User: The target is a DUF5615 domain-containing protein from Nitrososphaerota.

Target sequence: MKKKYMTDAHLSGLAKELKAKGIDCETVHRRMRGNDDSSVKISDPEIVKFLSGKKGLTLITLDSELAEYCAQLHIPCIRVQDIVASYIDLSL

Starting nanobody, numbered sequentially: QVQLVESGGALVQPGGSLRLSCAASGFTLSGKIVRWYRQAPGKEREWVAGMYLRYGITSYEDSVKGRFTISRDDARNTVYLQMNSLKPEDTAVYYCNVYRSYNYWGQGTQVTVSS

All structures here are computed, so every effect on binding is a prediction rather than a measurement.

Would I57L/T58V tighten or loosen the grip on the target?

Expert: Loosen it sharply, by prediction. In the binder's CDR2, I57 rests against target P45, V48 and K49, while T58 grazes S52. The variant has no reliable pose. Leucine keeps the hydrophobic character, so shape may matter, though losing threonine's hydroxyl could also contribute.

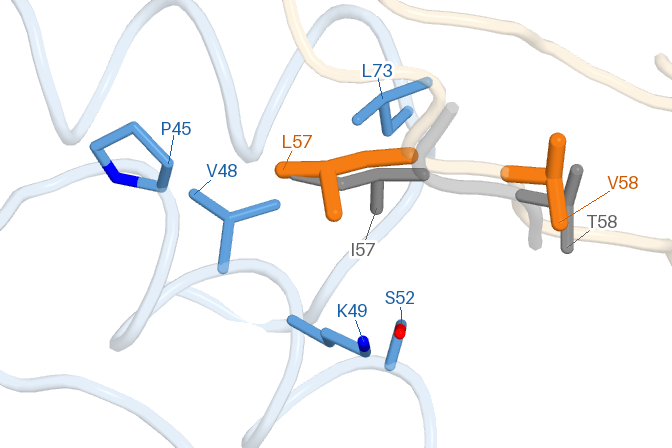
I57L/T58V near target P45, V48, K49 and S52, with old side chains gray, new ones orange and target residues blue. Throughout, dashed lines are the polar contacts of just the one model drawn; some don't hold up in repeat predictions, and the text doesn't count them.

User: Does S59Y tend to improve or spoil binding?

Expert: It is predicted to spoil it badly. Binder S59 in CDR2 sits against target L73 and hydrogen-bonds to its backbone. With tyrosine, no dependable pose emerges, perhaps because the ring is too bulky and holds its hydroxyl too far out.

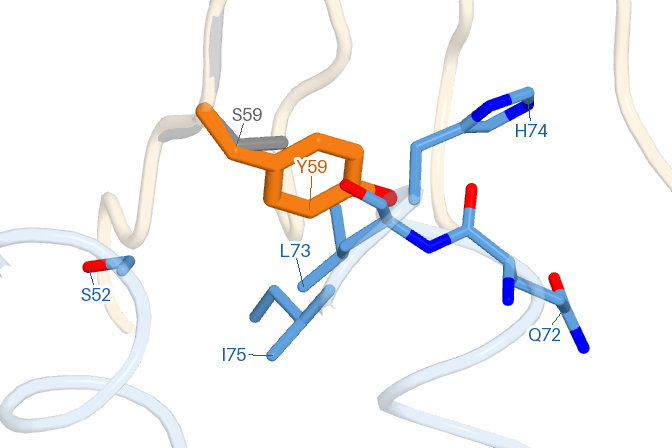
S59Y laid onto the earlier pose, near target Q72, L73 and H74.

User: Rate I57R/Y99G: helps, hurts, or neutral?

Expert: Hurts a great deal, in the prediction. Arginine brings positive charge toward target K49, and glycine removes the CDR3 ring that brushes target Q72. Either could explain why the binder cannot be placed with confidence.

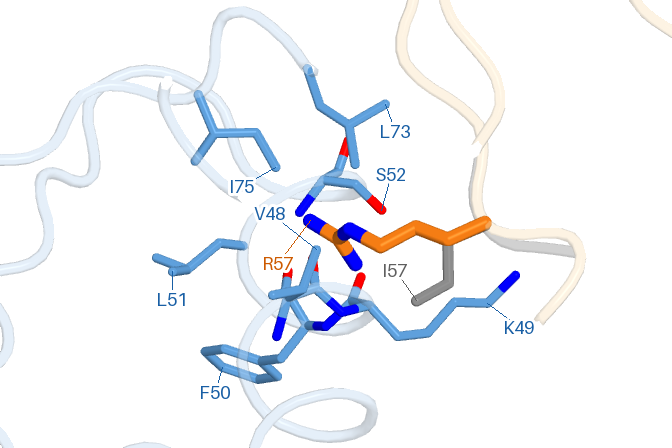
I57R laid onto the earlier pose, near target V48, K49 and S52.

User: Assume I33R/Y55W were introduced. Is binding predicted to drop?

Expert: Yes, steeply. Binder I33 in CDR1 nestles against target Y69, Q72 and L73, and Y55 in CDR2 leans on target P45. The variant's pose is uncertain. A charge may suit that largely hydrophobic patch poorly, but the larger ring is also a suspect.

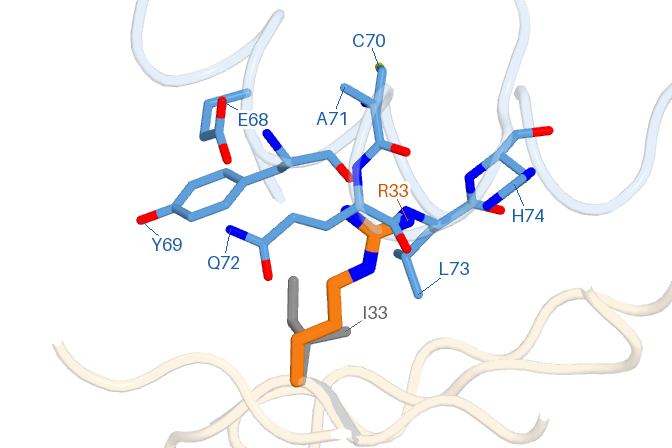
I33R laid onto the earlier pose, near target Y69, Q72 and L73.

User: Verdict on G56S/I57V?

Expert: Predicted to be detrimental, with no trustworthy pose. Binder G56 has no steady target contact, but its flexibility may help CDR2 turn. The shorter valine may also cover less of target P45, V48 and K49.

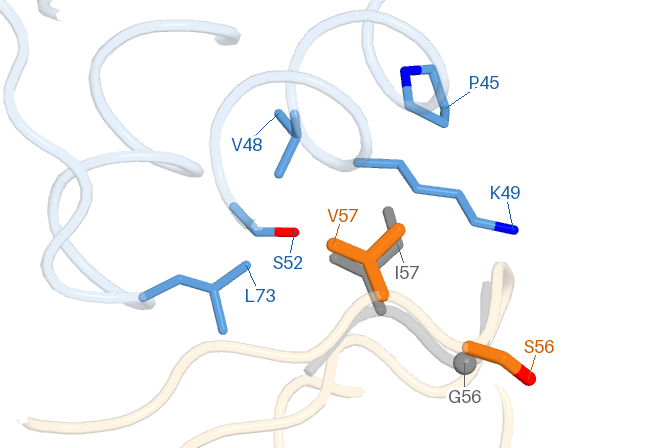
G56S/I57V near target P45, V48 and K49.

User: Would G50W/Y52W tighten or loosen the grip?

Expert: Loosen it, the prediction says. In CDR2, G50 just reaches target L73, while Y52 lies against target Y69 and hydrogen-bonds to it. The added bulk may crowd this area, though no clear pose confirms that.

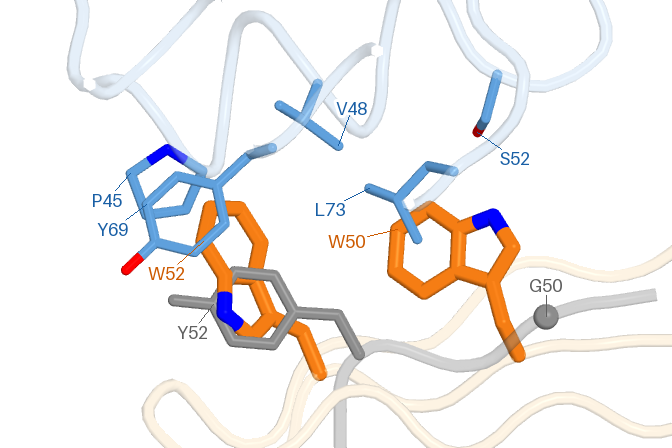
G50W/Y52W near target Y69 and L73.

User: Is R35L likely to improve or spoil binding?

Expert: It is expected to spoil it. Binder R35, assigned to CDR1, contacts target Q72, and leucine leaves the pose unresolved. Arginine's length or polarity may be useful here, though not necessarily through that contact. The starting design remains the current lead.

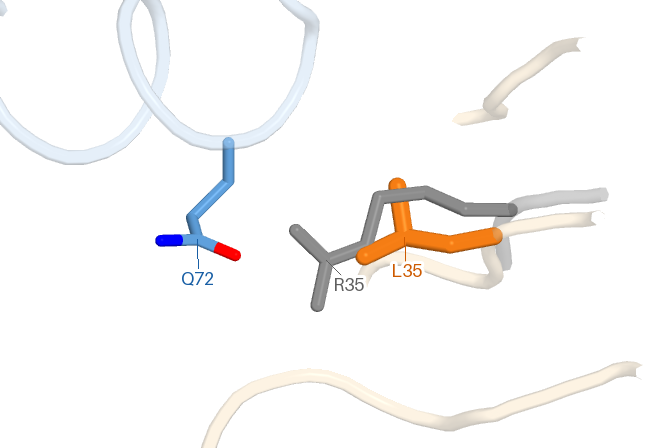
R35L near target Q72.

User: Does G31N/Y102R help, hurt, or make no difference?

Expert: It helps, by prediction, and becomes the current lead. Neither position 31 in CDR1 nor 102 in CDR3 steadily touches the target before or after, so contacts do not explain the gain. Neither edit can be credited alone.

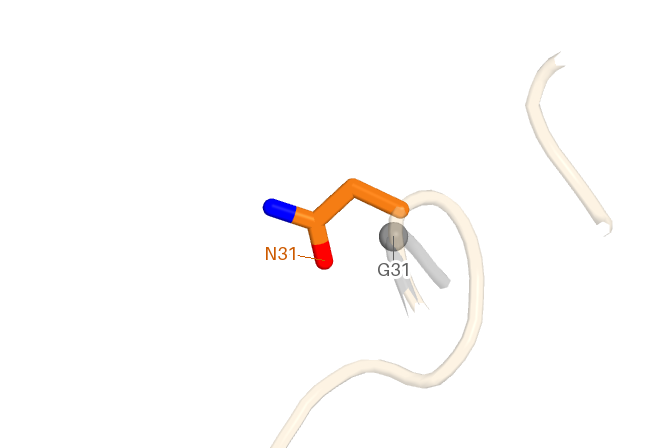
G31N, with no target residue close enough to draw.

User: Suppose Y55Q is added to the current lead. Is binding predicted to drop?

Expert: Yes, by a wide margin, and no convincing pose remains. Aromatic rings stack well on proline, and a flexible, polar glutamine probably cannot replace tyrosine's flat face against target P45.

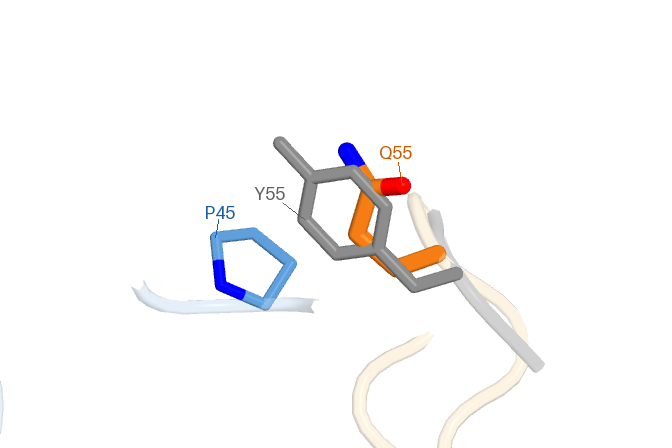
Y55Q near target P45.

User: Verdict on Y55G?

Expert: Strongly detrimental in the prediction. Glycine removes the side chain covering target P45, and the pose becomes unreliable. Together with the previous step, this suggests that the ring helps anchor the binder.

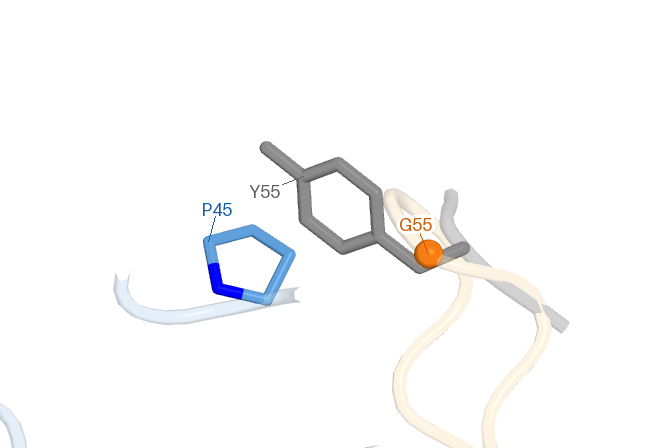
Y55G near target P45.

User: Would Y55W/Y99A tighten or loosen the grip?

Expert: It is predicted to loosen it, with no settled pose. Tryptophan keeps an aromatic face for target P45 but may fit less well. Alanine also removes the ring that skims target Q72, so the cause is ambiguous.

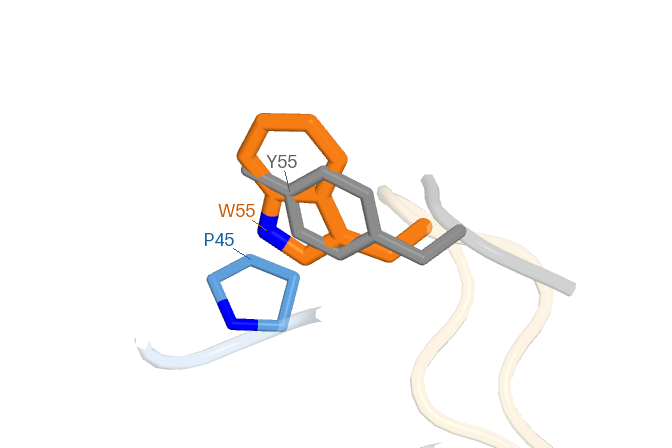
Y55W near target P45.

User: Does K32E/L53V tend to improve or spoil binding?

Expert: It is predicted to improve it, and both edits join the current lead. They reverse a charge in CDR1 and shorten a side chain in CDR2. Neither position holds a steady target contact before or after, so any effect on loop shape or electrostatics is conjecture.

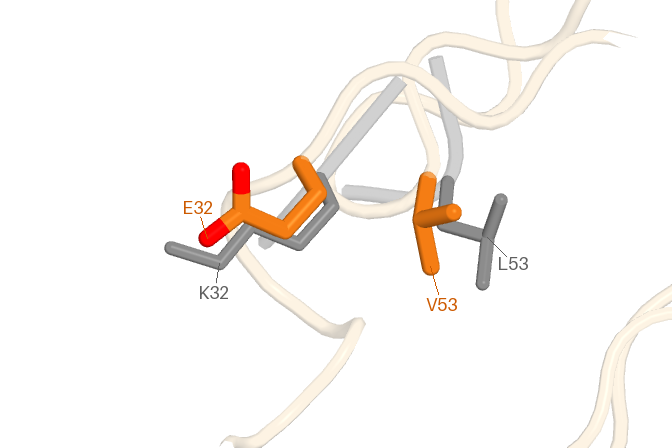
K32E/L53V, with no target residue close enough to draw.

User: Rate R35Y/I57V: helps, hurts, or neutral?

Expert: Hurts severely, as modelled, and the binder docks differently. Position 35 trades target Q72 for packing and a hydrogen bond with E46. V57 keeps target P45 and V48, loses K49, and picks up D44 and Y69. These new contacts apparently do not make up for the earlier arrangement.

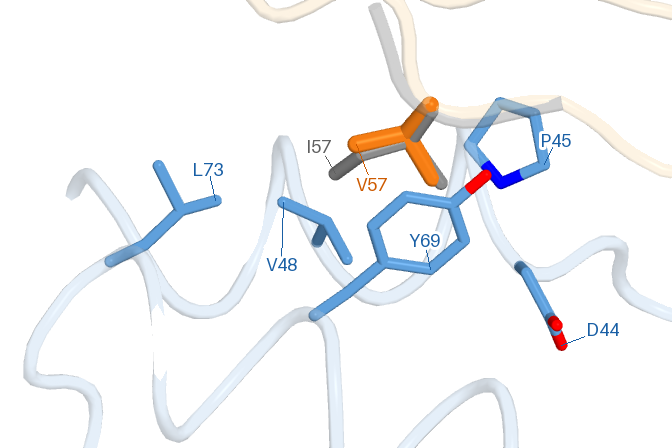
I57V near target D44, P45, V48 and Y69, with the old binder laid onto the new pose.

User: Assume M51W/T58S were introduced. Is binding predicted to drop?

Expert: Yes, substantially. Before and after, these CDR2 positions only graze the target, 51 at L73 and 58 at S52. The contacts therefore leave the loss unexplained, although tryptophan's bulk might disturb the binder's own packing.

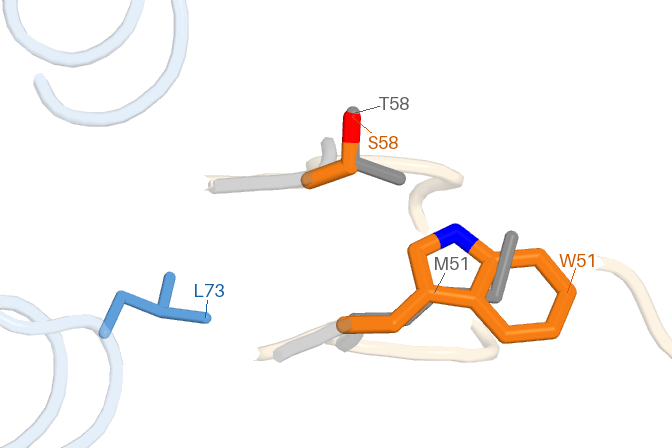
M51W/T58S near target L73.

User: Verdict on Y52F/I57S?

Expert: Predicted to be highly detrimental, with no credible pose. In the current lead, binder Y52 rests on target Y69 without its earlier hydrogen bond, and phenylalanine would keep the ring. Serine gives up hydrophobic bulk against target P45, V48 and K49, a plausible cause that this step does not isolate.

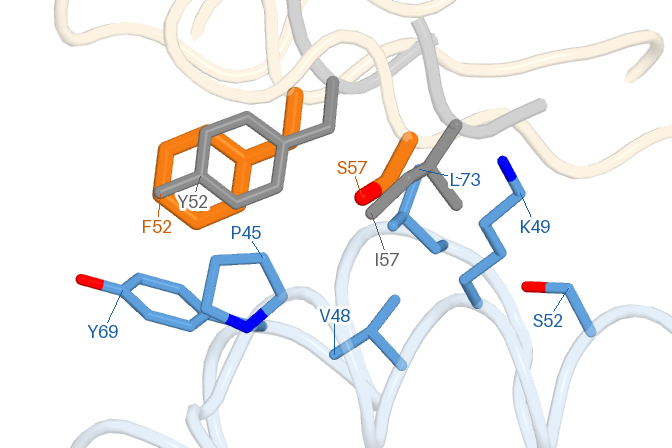
Y52F/I57S near target P45, V48, K49 and Y69.

User: Would I57S/Y99D tighten or loosen the grip?

Expert: Loosen it greatly, by prediction, leaving the pose in doubt. Serine again strips away isoleucine's packing surface. Binder Y99 now lightly touches target E68 as well as Q72, so aspartate could add charge repulsion.

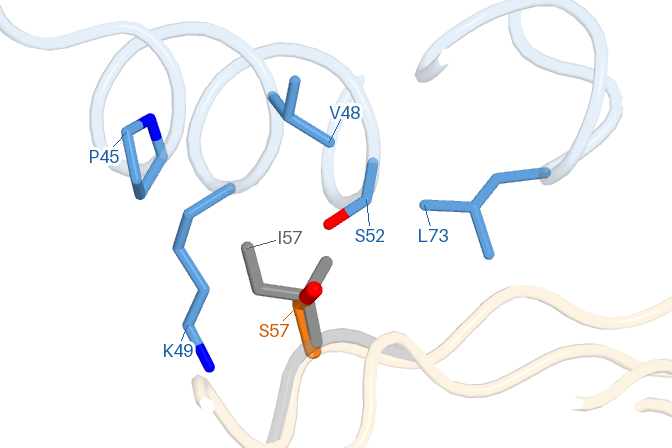
I57S laid onto the earlier pose, near target P45, V48 and K49.

User: Is G50N/Y99N likely to improve or spoil binding?

Expert: It is expected to spoil it considerably, and no firm pose is found. Asparagine at 50 may crowd target L73, while at 99 it replaces the ring beside target E68 and Q72. Their effects cannot be separated.

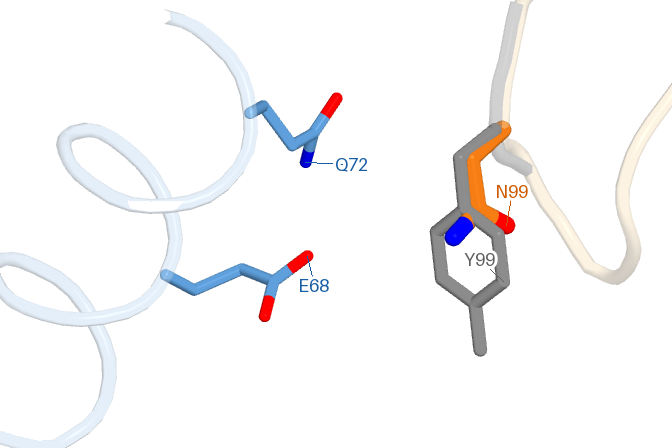
Y99N laid onto the earlier pose, near target E68 and Q72.

User: Rate Y52D: helps, hurts, or neutral?

Expert: Helps, according to the prediction, and it joins the current lead. Aspartate keeps the packing against target Y69 and restores a hydrogen bond, plausibly because a short carboxylate is well placed to accept one from tyrosine's hydroxyl. Elsewhere, binder framework residue W47 gains a hydrogen bond to target H74, while binder R35 stops contacting Q72.

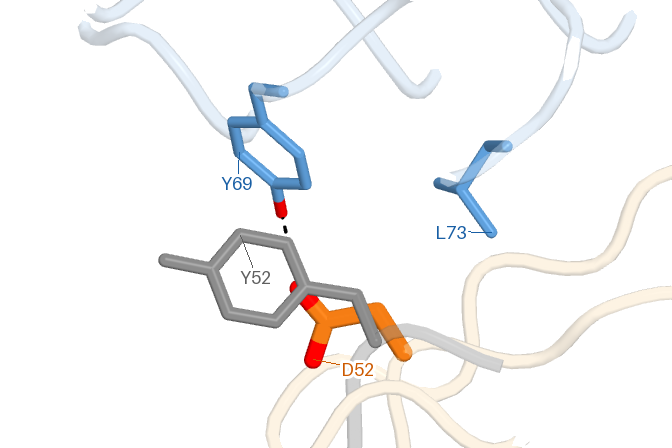
Y52D near target Y69 and L73.

User: Which design is best overall?

Expert: The one carrying G31N/K32E/Y52D/L53V/Y102R. It has a confidently modelled interface and is predicted to bind far better than the start.

Its sequence: QVQLVESGGALVQPGGSLRLSCAASGFTLSNEIVRWYRQAPGKEREWVAGMDVRYGITSYEDSVKGRFTISRDDARNTVYLQMNSLKPEDTAVYYCNVYRSRNYWGQGTQVTVSS

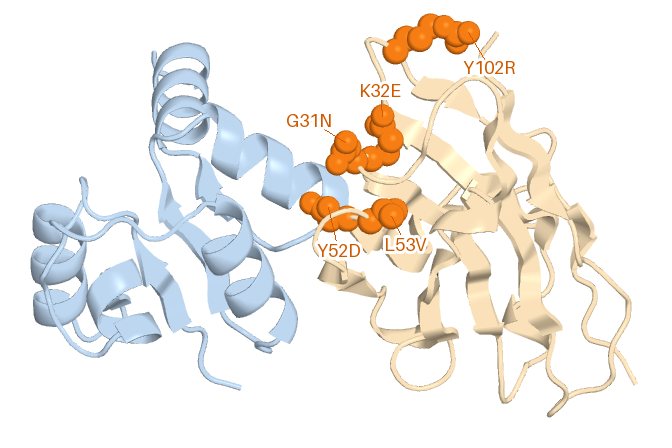
The final complex, with the target pale blue, the binder pale orange and side chains that differ from the start as orange spheres.

User: What does this target want from a binder?

Expert: The predictions favor close packing on a largely helical patch, supported by hydrogen bonds. On one side, binder Y55 offers a ring to target P45, and I57 a branched hydrophobic chain to P45, V48 and K49. On the other, binder I33 covers target Y69, Q72 and L73. Hydrogen bonds come from an aspartate at 52 to target Y69, a small serine at 59 to the L73 backbone, and W47 to the loop residue H74.

Edits made alone argue against glutamine or glycine at binder position 55, tyrosine at 59 and leucine at 35, even though R35 ends up without its Q72 contact. The predictions also favor keeping I33, G50, M51, G56, I57, T58 and Y99, and avoiding extra bulk or charge there, but that evidence comes only from paired edits. The pairs G31N/Y102R and K32E/L53V are favored too, for reasons the contacts do not reveal.